# Tuning an antibody against a PABC domain-containing protein

The target is a PABC domain-containing protein from Rhabditina.

Target sequence: MEQKQLLGERIYALIDKLYPGHKEAGKITGMMLEIDNSELIMMLQDQDLFRTKVEEASTVLANAGKTA

Starting antibody Fv, with each chain numbered sequentially: VH: QVQLLESGGKLVKPGGSLRLSCAASGFSLSVDTMIWIRQAPGKGLEWISYIKSLYGKTIYADSLMGRFTISRDNAKNSLYLQMNSLRTEDTAVYYCARRDVEFHGGIPIFLPLQHWGQGTLVTVSS VL: DIVMTQSPLSLPVTPGEPASISCRSSQSLLIGPDISGLEWYLQKPGQSPQLLIYLASIRESGVPDRFSGSGSGTDFTLKISRVEAEDAGVYYCMQNNFNGPTFGGGTKVEIK

All structures and binding outcomes here are computed predictions, and none has been measured.

## The heavy CDR3 loop and its neighbors

Consider H:I107V + H:I109L, which is predicted to improve binding. (H: and L: mark the antibody's heavy and light chains; unprefixed residues are the target's.) Both positions, in heavy CDR3, keep their backbone hydrogen bonds to Gln5, and H:Leu109 rests against Leu33 as the isoleucine did. With the same contacts before and after, the gain has no obvious explanation. This mutant becomes the best design so far.

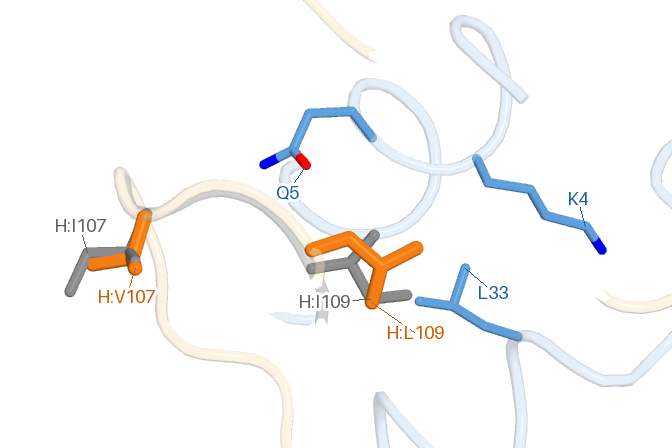
H:I109L and H:I107V near Lys4, Gln5 and Leu33, with old side chains in gray, new ones in orange and target residues in blue. The close-ups each come from a single predicted structure, whose polar contacts are dashed; the text goes by what most predictions agree on, which may be fewer bonds.

Adding H:V101I + H:V107I should make binding weaker. The larger H:Ile101 reaches Glu34 as well as Gly30, but the restored H:Ile107 makes no steady contact, so its backbone bond to Gln5 is gone. Isoleucine made that bond in the starting design, which suggests that the bond depends on how the whole loop sits. Both valines stay.

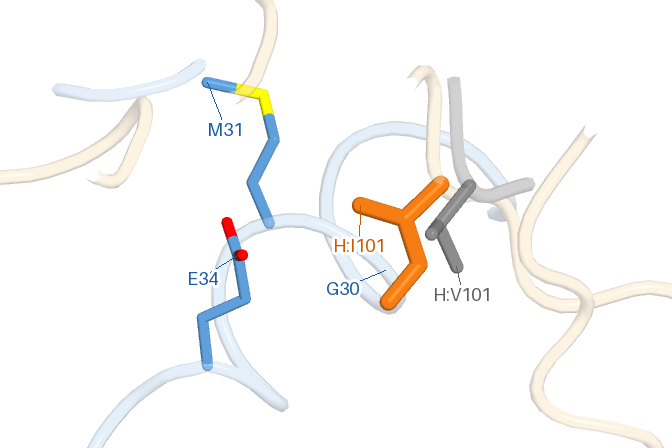
H:V101I beside Gly30, Met31 and Glu34.

The complex bearing H:S28F + H:Y55R + H:F103L + H:G105A is likely looser than with the best design so far. H:Phe103 spreads across Gln5, Gly8, Glu9, Tyr12, Thr29 and Leu33, whereas leucine keeps only Thr29 and a backbone bond to Gly26. H:Arg55 forms a salt bridge with Glu56 but brings positive charge close to Lys53. Small additions, H:Phe28 on Gly65 and H:Ala105 on Tyr12, apparently cannot compensate.

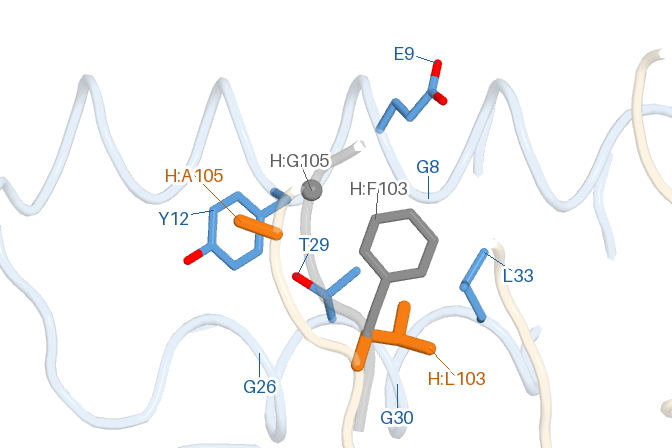
H:F103L and H:G105A with Gly8, Glu9, Tyr12, Thr29 and Leu33.

Looking at H:S30D + H:S53R + H:L111I + L:I31R, the predicted verdict is unfavorable. H:Ser53 in CDR2 hydrogen-bonds to Glu34. Arginine trades those bonds for one to the Gly30 backbone and ends up near Lys27, where it may be repelled. H:Ile111 and L:Arg31 both lose hydrophobic contact with Met1, although the latter gains a backbone bond to Gln5. H:Asp30, like the serine, only grazes the target.

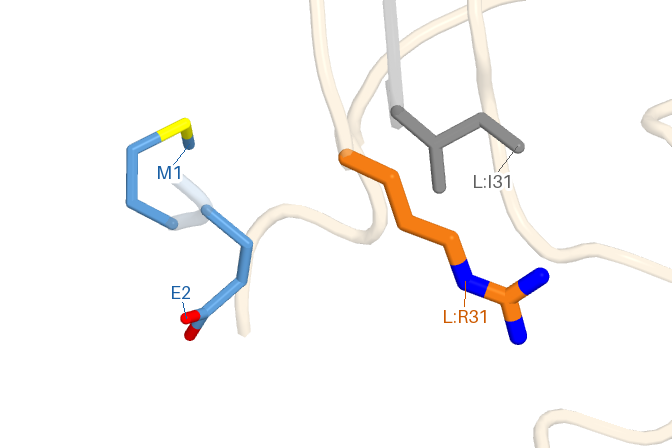
L:I31R beside Met1 and Glu2.

Basically, H:V31D + H:F103N + H:G105L + H:P108Q pushes predicted binding sharply downward. No reliable bound arrangement emerges, so there are no new contacts to read. One plausible cause is that two hydrophobic residues turn polar at once: H:Val31, which lies against Lys27, Val60 and Leu61, and the broadly engaged H:Phe103.

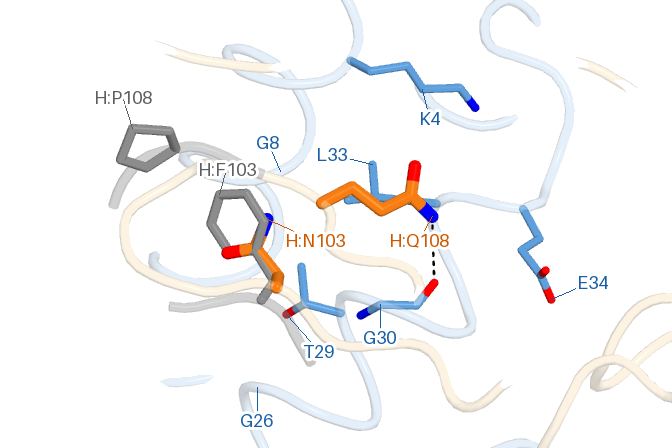
H:F103N and H:P108Q with Lys4, Gly8, Thr29, Leu33 and Glu34.

H:F103N + L:I31P greatly weakens binding in the prediction. H:Asn103 keeps the backbone bond to Gly26 and touches Thr29, but the small amide does not cover Gly8, Glu9 and Tyr12 as the ring does. Nearby, H:Gly106 and H:Val107 lose their backbone bonds to Glu9 and Gln5. L:Pro31 also lets go of Met1, so either change could contribute.

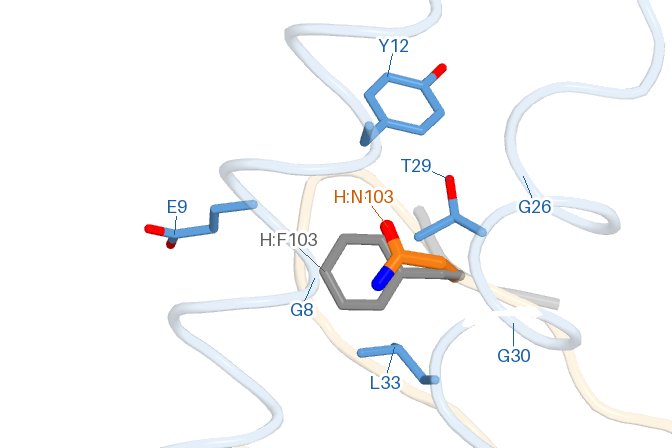
H:F103N facing Gly8, Glu9, Tyr12, Gly26 and Thr29.

## The surface from Gly26 to Asp36

Consider H:S30I + H:S53P + H:E102Y + H:F110I, which is expected to improve binding. H:Ile30 turns a glancing contact with Val60 into real packing. H:Pro53 gives up the serine's hydrogen bonds and nestles against Met31 and Glu34, while the neighboring H:Lys52 gains a salt bridge to Asp36. H:Tyr102 meets Gly26 and Lys27 as the glutamate did, and H:Ile110 just brushes Met1.

Better nonpolar contact is a reasonable explanation, though no single change can take the credit. All four carry forward into the new best design so far.

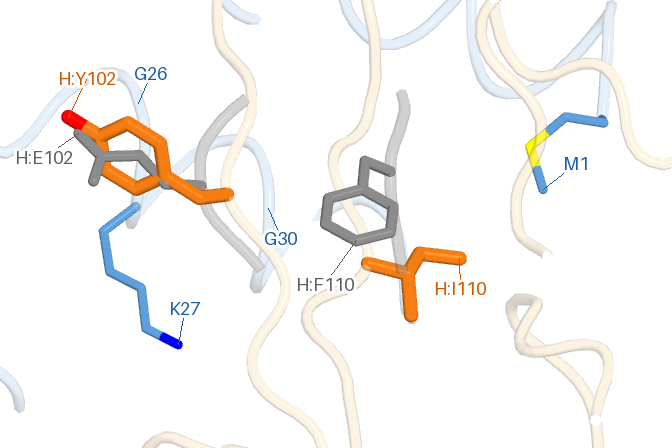
H:E102Y and H:F110I with Met1, Gly26, Lys27 and Gly30.

Adding H:F103N + H:I110V should make binding weaker. H:Asn103 holds on to Gly26 and Thr29 and touches Leu33, but again leaves Gly8, Glu9 and Tyr12. H:Val110 loses only a faint contact with Met1, making the missing ring the likelier cause. Farther away, the H:Thr33 hydrogen bond to Glu34 and the H:Lys52 bridge to Asp36 also disappear.

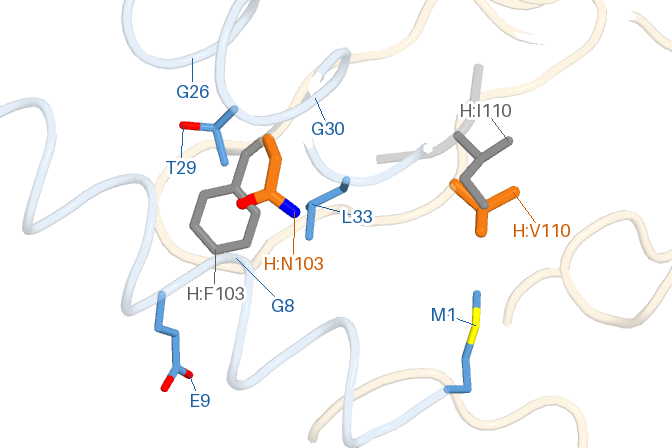
H:F103N and H:I110V with Met1, Gly8, Glu9, Thr29 and Leu33.

The complex bearing H:V31L + H:L54M + H:Y102S + H:F103I is likely far looser than with the best design so far. H:Leu31 and H:Met54 actually touch more of the target, adding Val60 and Ala64 in one case and Glu56 in the other. In CDR3, however, H:Ser102 drops Gly26 and H:Ile103 misses Gly8, Glu9 and Tyr12. As with leucine, being hydrophobic seems insufficient at H:103; the broad, flat ring probably matters.

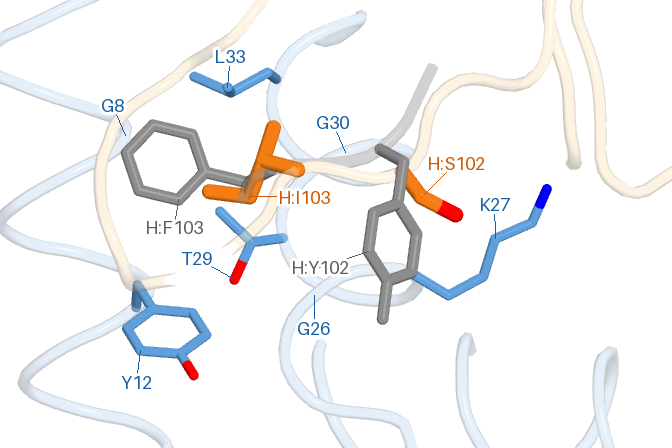
H:F103I and H:Y102S with Gly8, Tyr12, Gly26, Lys27 and Thr29.

Looking at H:V31I + H:P108L + L:I31V + L:F98T, the computed verdict is unfavorable. H:Ile31 and L:Val31 preserve their predecessors' contacts, and H:Leu108 gains Lys4, Leu33 and a backbone bond to Gln5. The conspicuous loss is in light CDR3, where L:Phe98 covers Met1, Lys4, Leu33 and Glu34. Threonine, probably too short, holds none of them.

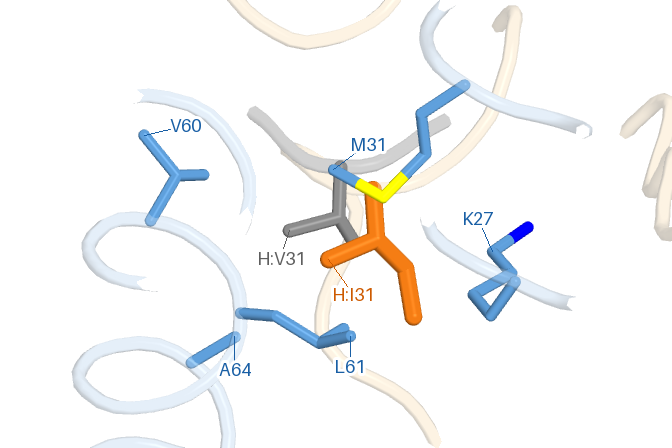
H:V31I among Lys27, Met31, Val60, Leu61 and Ala64.

Basically, H:V31Q + H:V101H pushes modelled binding steeply downward. H:Gln31 keeps the backbone bond to Lys27 and contact with Leu61, but no longer packs against Lys27 or Met31. H:His101 gains a hydrogen bond to Glu34, while H:Thr33 and H:Arg99 lose their own links to that residue and H:Lys52 loses its bridge to Asp36. The new bond may come at the expense of an existing network.

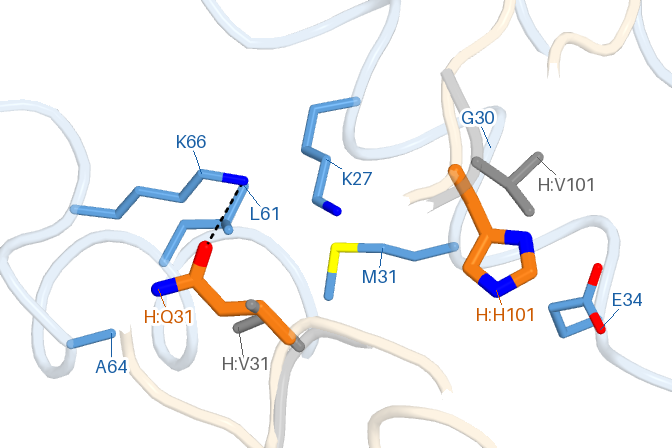
H:V31Q and H:V101H with Lys27, Gly30, Met31, Glu34 and Leu61.

## Around Lys4, Gln5 and Glu34

H:P53G + H:V107P + H:I110F + L:F98Y is predicted to weaken binding considerably. Glycine removes the proline's contact with Met31 and Glu34 and may loosen CDR2. L:Tyr98 keeps Met1 and Lys4 but loses Leu33 and Glu34, so even an aromatic substitute does not reproduce the phenylalanine's fit here. H:Pro107 touches Gln5 and H:Phe110 touches Glu34, but H:Gly106 loses the backbone bond it makes to Gln5 in the best design so far.

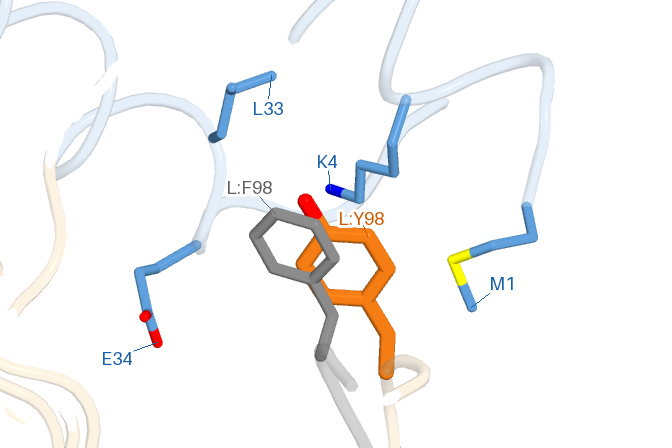
L:F98Y beside Met1, Lys4, Leu33 and Glu34.

Consider H:S28L + H:D32N + H:K52M + L:F98D, which is expected to worsen binding greatly. Two salt bridges vanish: H:Asn32 cannot pair with the charge of Lys27, nor H:Met52 with that of Asp36. The methionine also forfeits a hydrogen bond to the Glu34 backbone. L:Asp98 loses the ring's whole patch, while H:Leu28 simply keeps Ala64. With so many losses, the cost cannot be pinned on one.

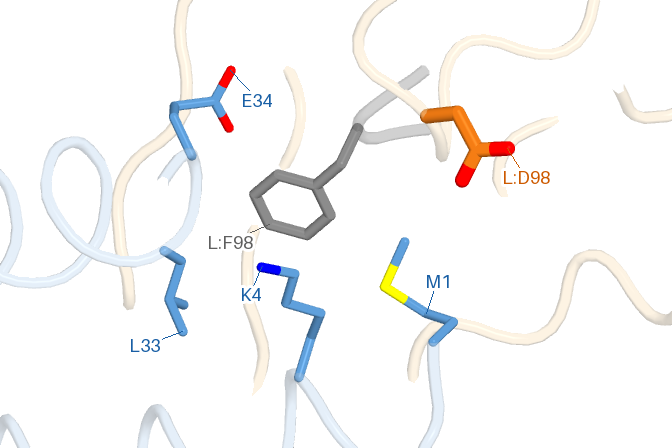
L:F98D with Met1, Lys4, Leu33 and Glu34.

Adding H:D100A + H:P108V should make binding tighter. H:Pro108 only leans on Gln5, whereas valine also reaches Leu33 and forms a backbone hydrogen bond to Gln5. Unlike proline, valine has a backbone NH to offer; leucine made a similar bond here, in a mutant that also lost L:Phe98.

Meanwhile, H:Ala100 gives up a salt bridge to Lys27, and H:Arg99 loses its bridge to Glu34. The new contacts apparently outweigh these losses, perhaps because H:Asp32 still pairs with Lys27. This mutant is now the best design so far.

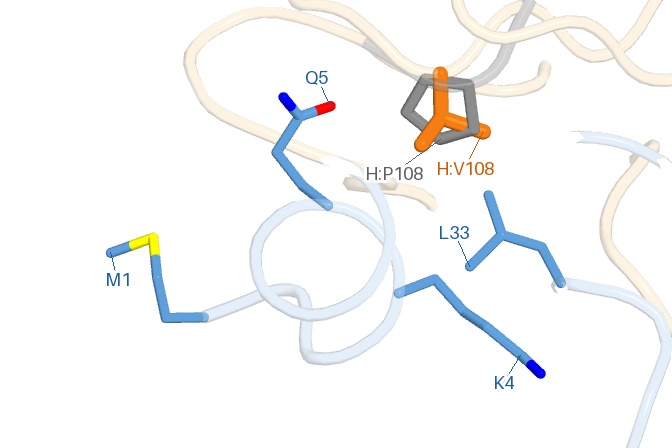
H:P108V next to Lys4, Gln5 and Leu33.

The complex bearing H:K52E + H:G106T is likely looser than with the best design so far. H:Thr106 preserves the backbone bond to Gln5. H:Glu52, though, loses both the Asp36 salt bridge and the bond to the Glu34 backbone. Placing a negative charge beside two acidic residues is the more plausible problem.

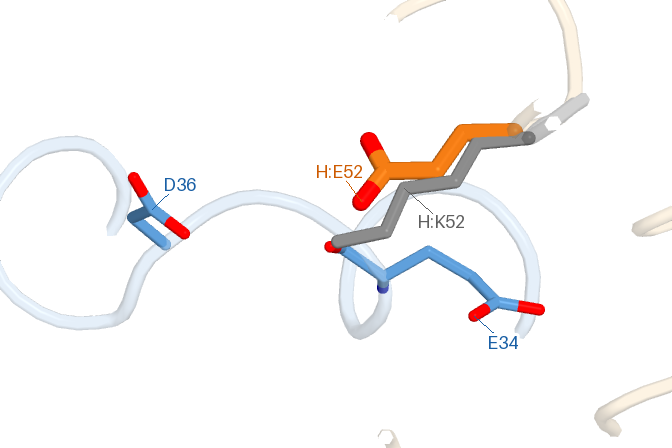
H:K52E beside Glu34 and Asp36.

## Light CDR1 and the Met31 patch

Looking at H:A100G + L:G32I, the predicted verdict is neutral. H:100 only skims Lys27, whether it is alanine or glycine. L:Ile32 makes firmer contact with Gln5 than glycine does, with no clear net benefit. Neither change is kept.

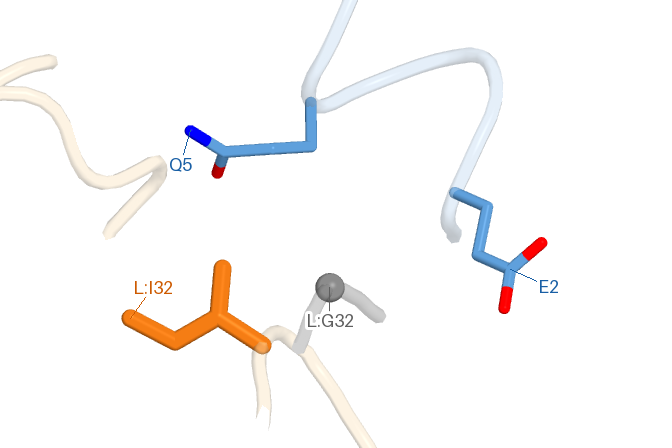
L:G32I near Glu2 and Gln5.

Basically, H:V31I + L:P33N leaves predicted binding about where it is, and neither change carries forward. H:Ile31 reproduces the valine's backbone bond to Lys27 and its packing with Lys27, Met31 and Leu61. L:Asn33 loses just a marginal contact with Gln5. Isoleucine thus looks tolerated at H:31, suggesting that the earlier mutant containing it suffered from its other changes.

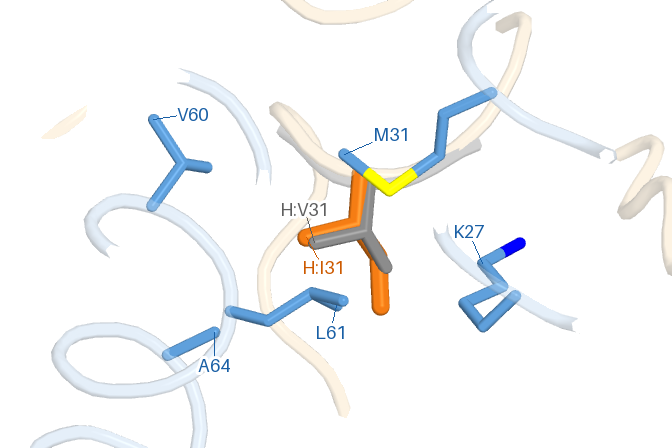
H:V31I with Lys27, Met31, Val60 and Leu61.

H:L54N + L:P33L weakens computed binding. H:Leu54 sits against a nonpolar patch of Met31, Ala57 and Val60, which the polar asparagine hardly reaches, and the adjacent H:Tyr55 loses its hydrogen bond to Glu56. L:Leu33 makes no steady contact, but neither did L:Asn33 in the previous, neutral mutant. That points to H:L54N as the likelier cause.

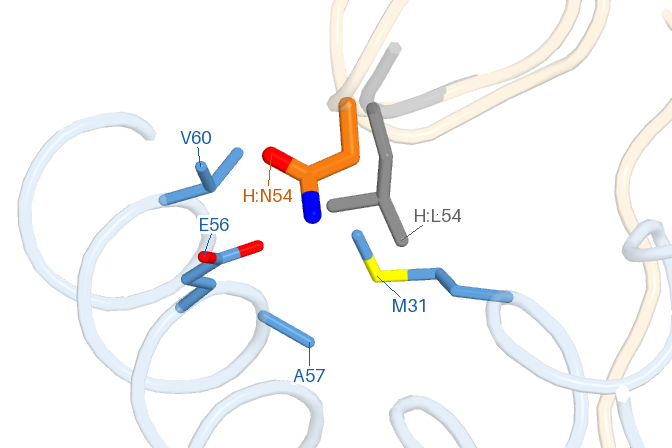
H:L54N facing Met31, Glu56, Ala57 and Val60.

## The whole interface

The best design overall carries H:S30I + H:S53P + H:D100A + H:E102Y + H:I107V + H:P108V + H:I109L + H:F110I, with the light chain unchanged. It is predicted to bind far better than the starting antibody, and its interface is modelled with confidence.

Final sequence: VH: QVQLLESGGKLVKPGGSLRLSCAASGFSLIVDTMIWIRQAPGKGLEWISYIKPLYGKTIYADSLMGRFTISRDNAKNSLYLQMNSLRTEDTAVYYCARRAVYFHGGVVLILPLQHWGQGTLVTVSS VL: DIVMTQSPLSLPVTPGEPASISCRSSQSLLIGPDISGLEWYLQKPGQSPQLLIYLASIRESGVPDRFSGSGSGTDFTLKISRVEAEDAGVYYCMQNNFNGPTFGGGTKVEIK

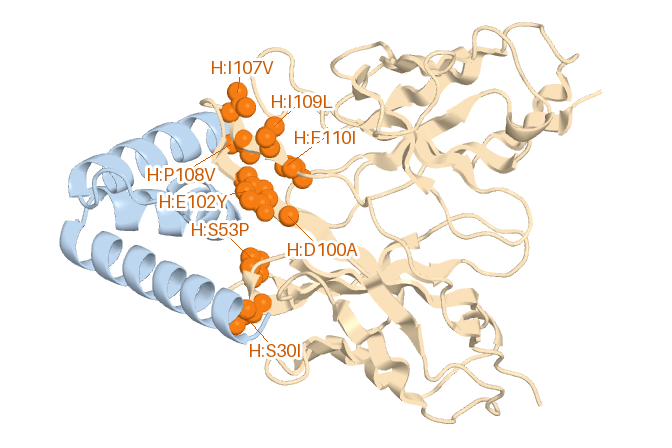
The whole final complex, with the target in pale blue, the antibody in pale orange and side chains that differ from the start as orange spheres.

## What this target wants from a binder

The predictions favor two phenylalanines: H:Phe103 over Gly8, Glu9, Tyr12 and Thr29, and L:Phe98 against Lys4, Leu33 and Glu34. Every mutant replacing either fares worse, although each carries other changes too.

Around these rings, the models prefer compact nonpolar side chains. Valine or isoleucine suits H:31, between Lys27, Met31 and Leu61, and leucine suits H:54, on Met31, Ala57 and Val60. The best design also places H:Ile30 on Val60, H:Pro53 on Glu34, H:Val101 on Gly30 and H:Tyr102 on Lys27. Along Gln5, it uses backbone bonds from H:Gly106 and H:Val108, the latter also touching Leu33.

Polar groups are favored where they have matching partners: H:Asp32 with Lys27, H:Lys52 and H:Lys57 with Asp36, H:Thr33 with Glu34 and H:Tyr55 with Glu56. The H:100 salt bridge appears dispensable.

The predictions argue against smaller residues in place of the two phenylalanines, polar side chains at H:31 or H:54, an acid at H:52, and arginines that land near Lys27 or Lys53. Extra contacts elsewhere do not appear to make up for losing this core.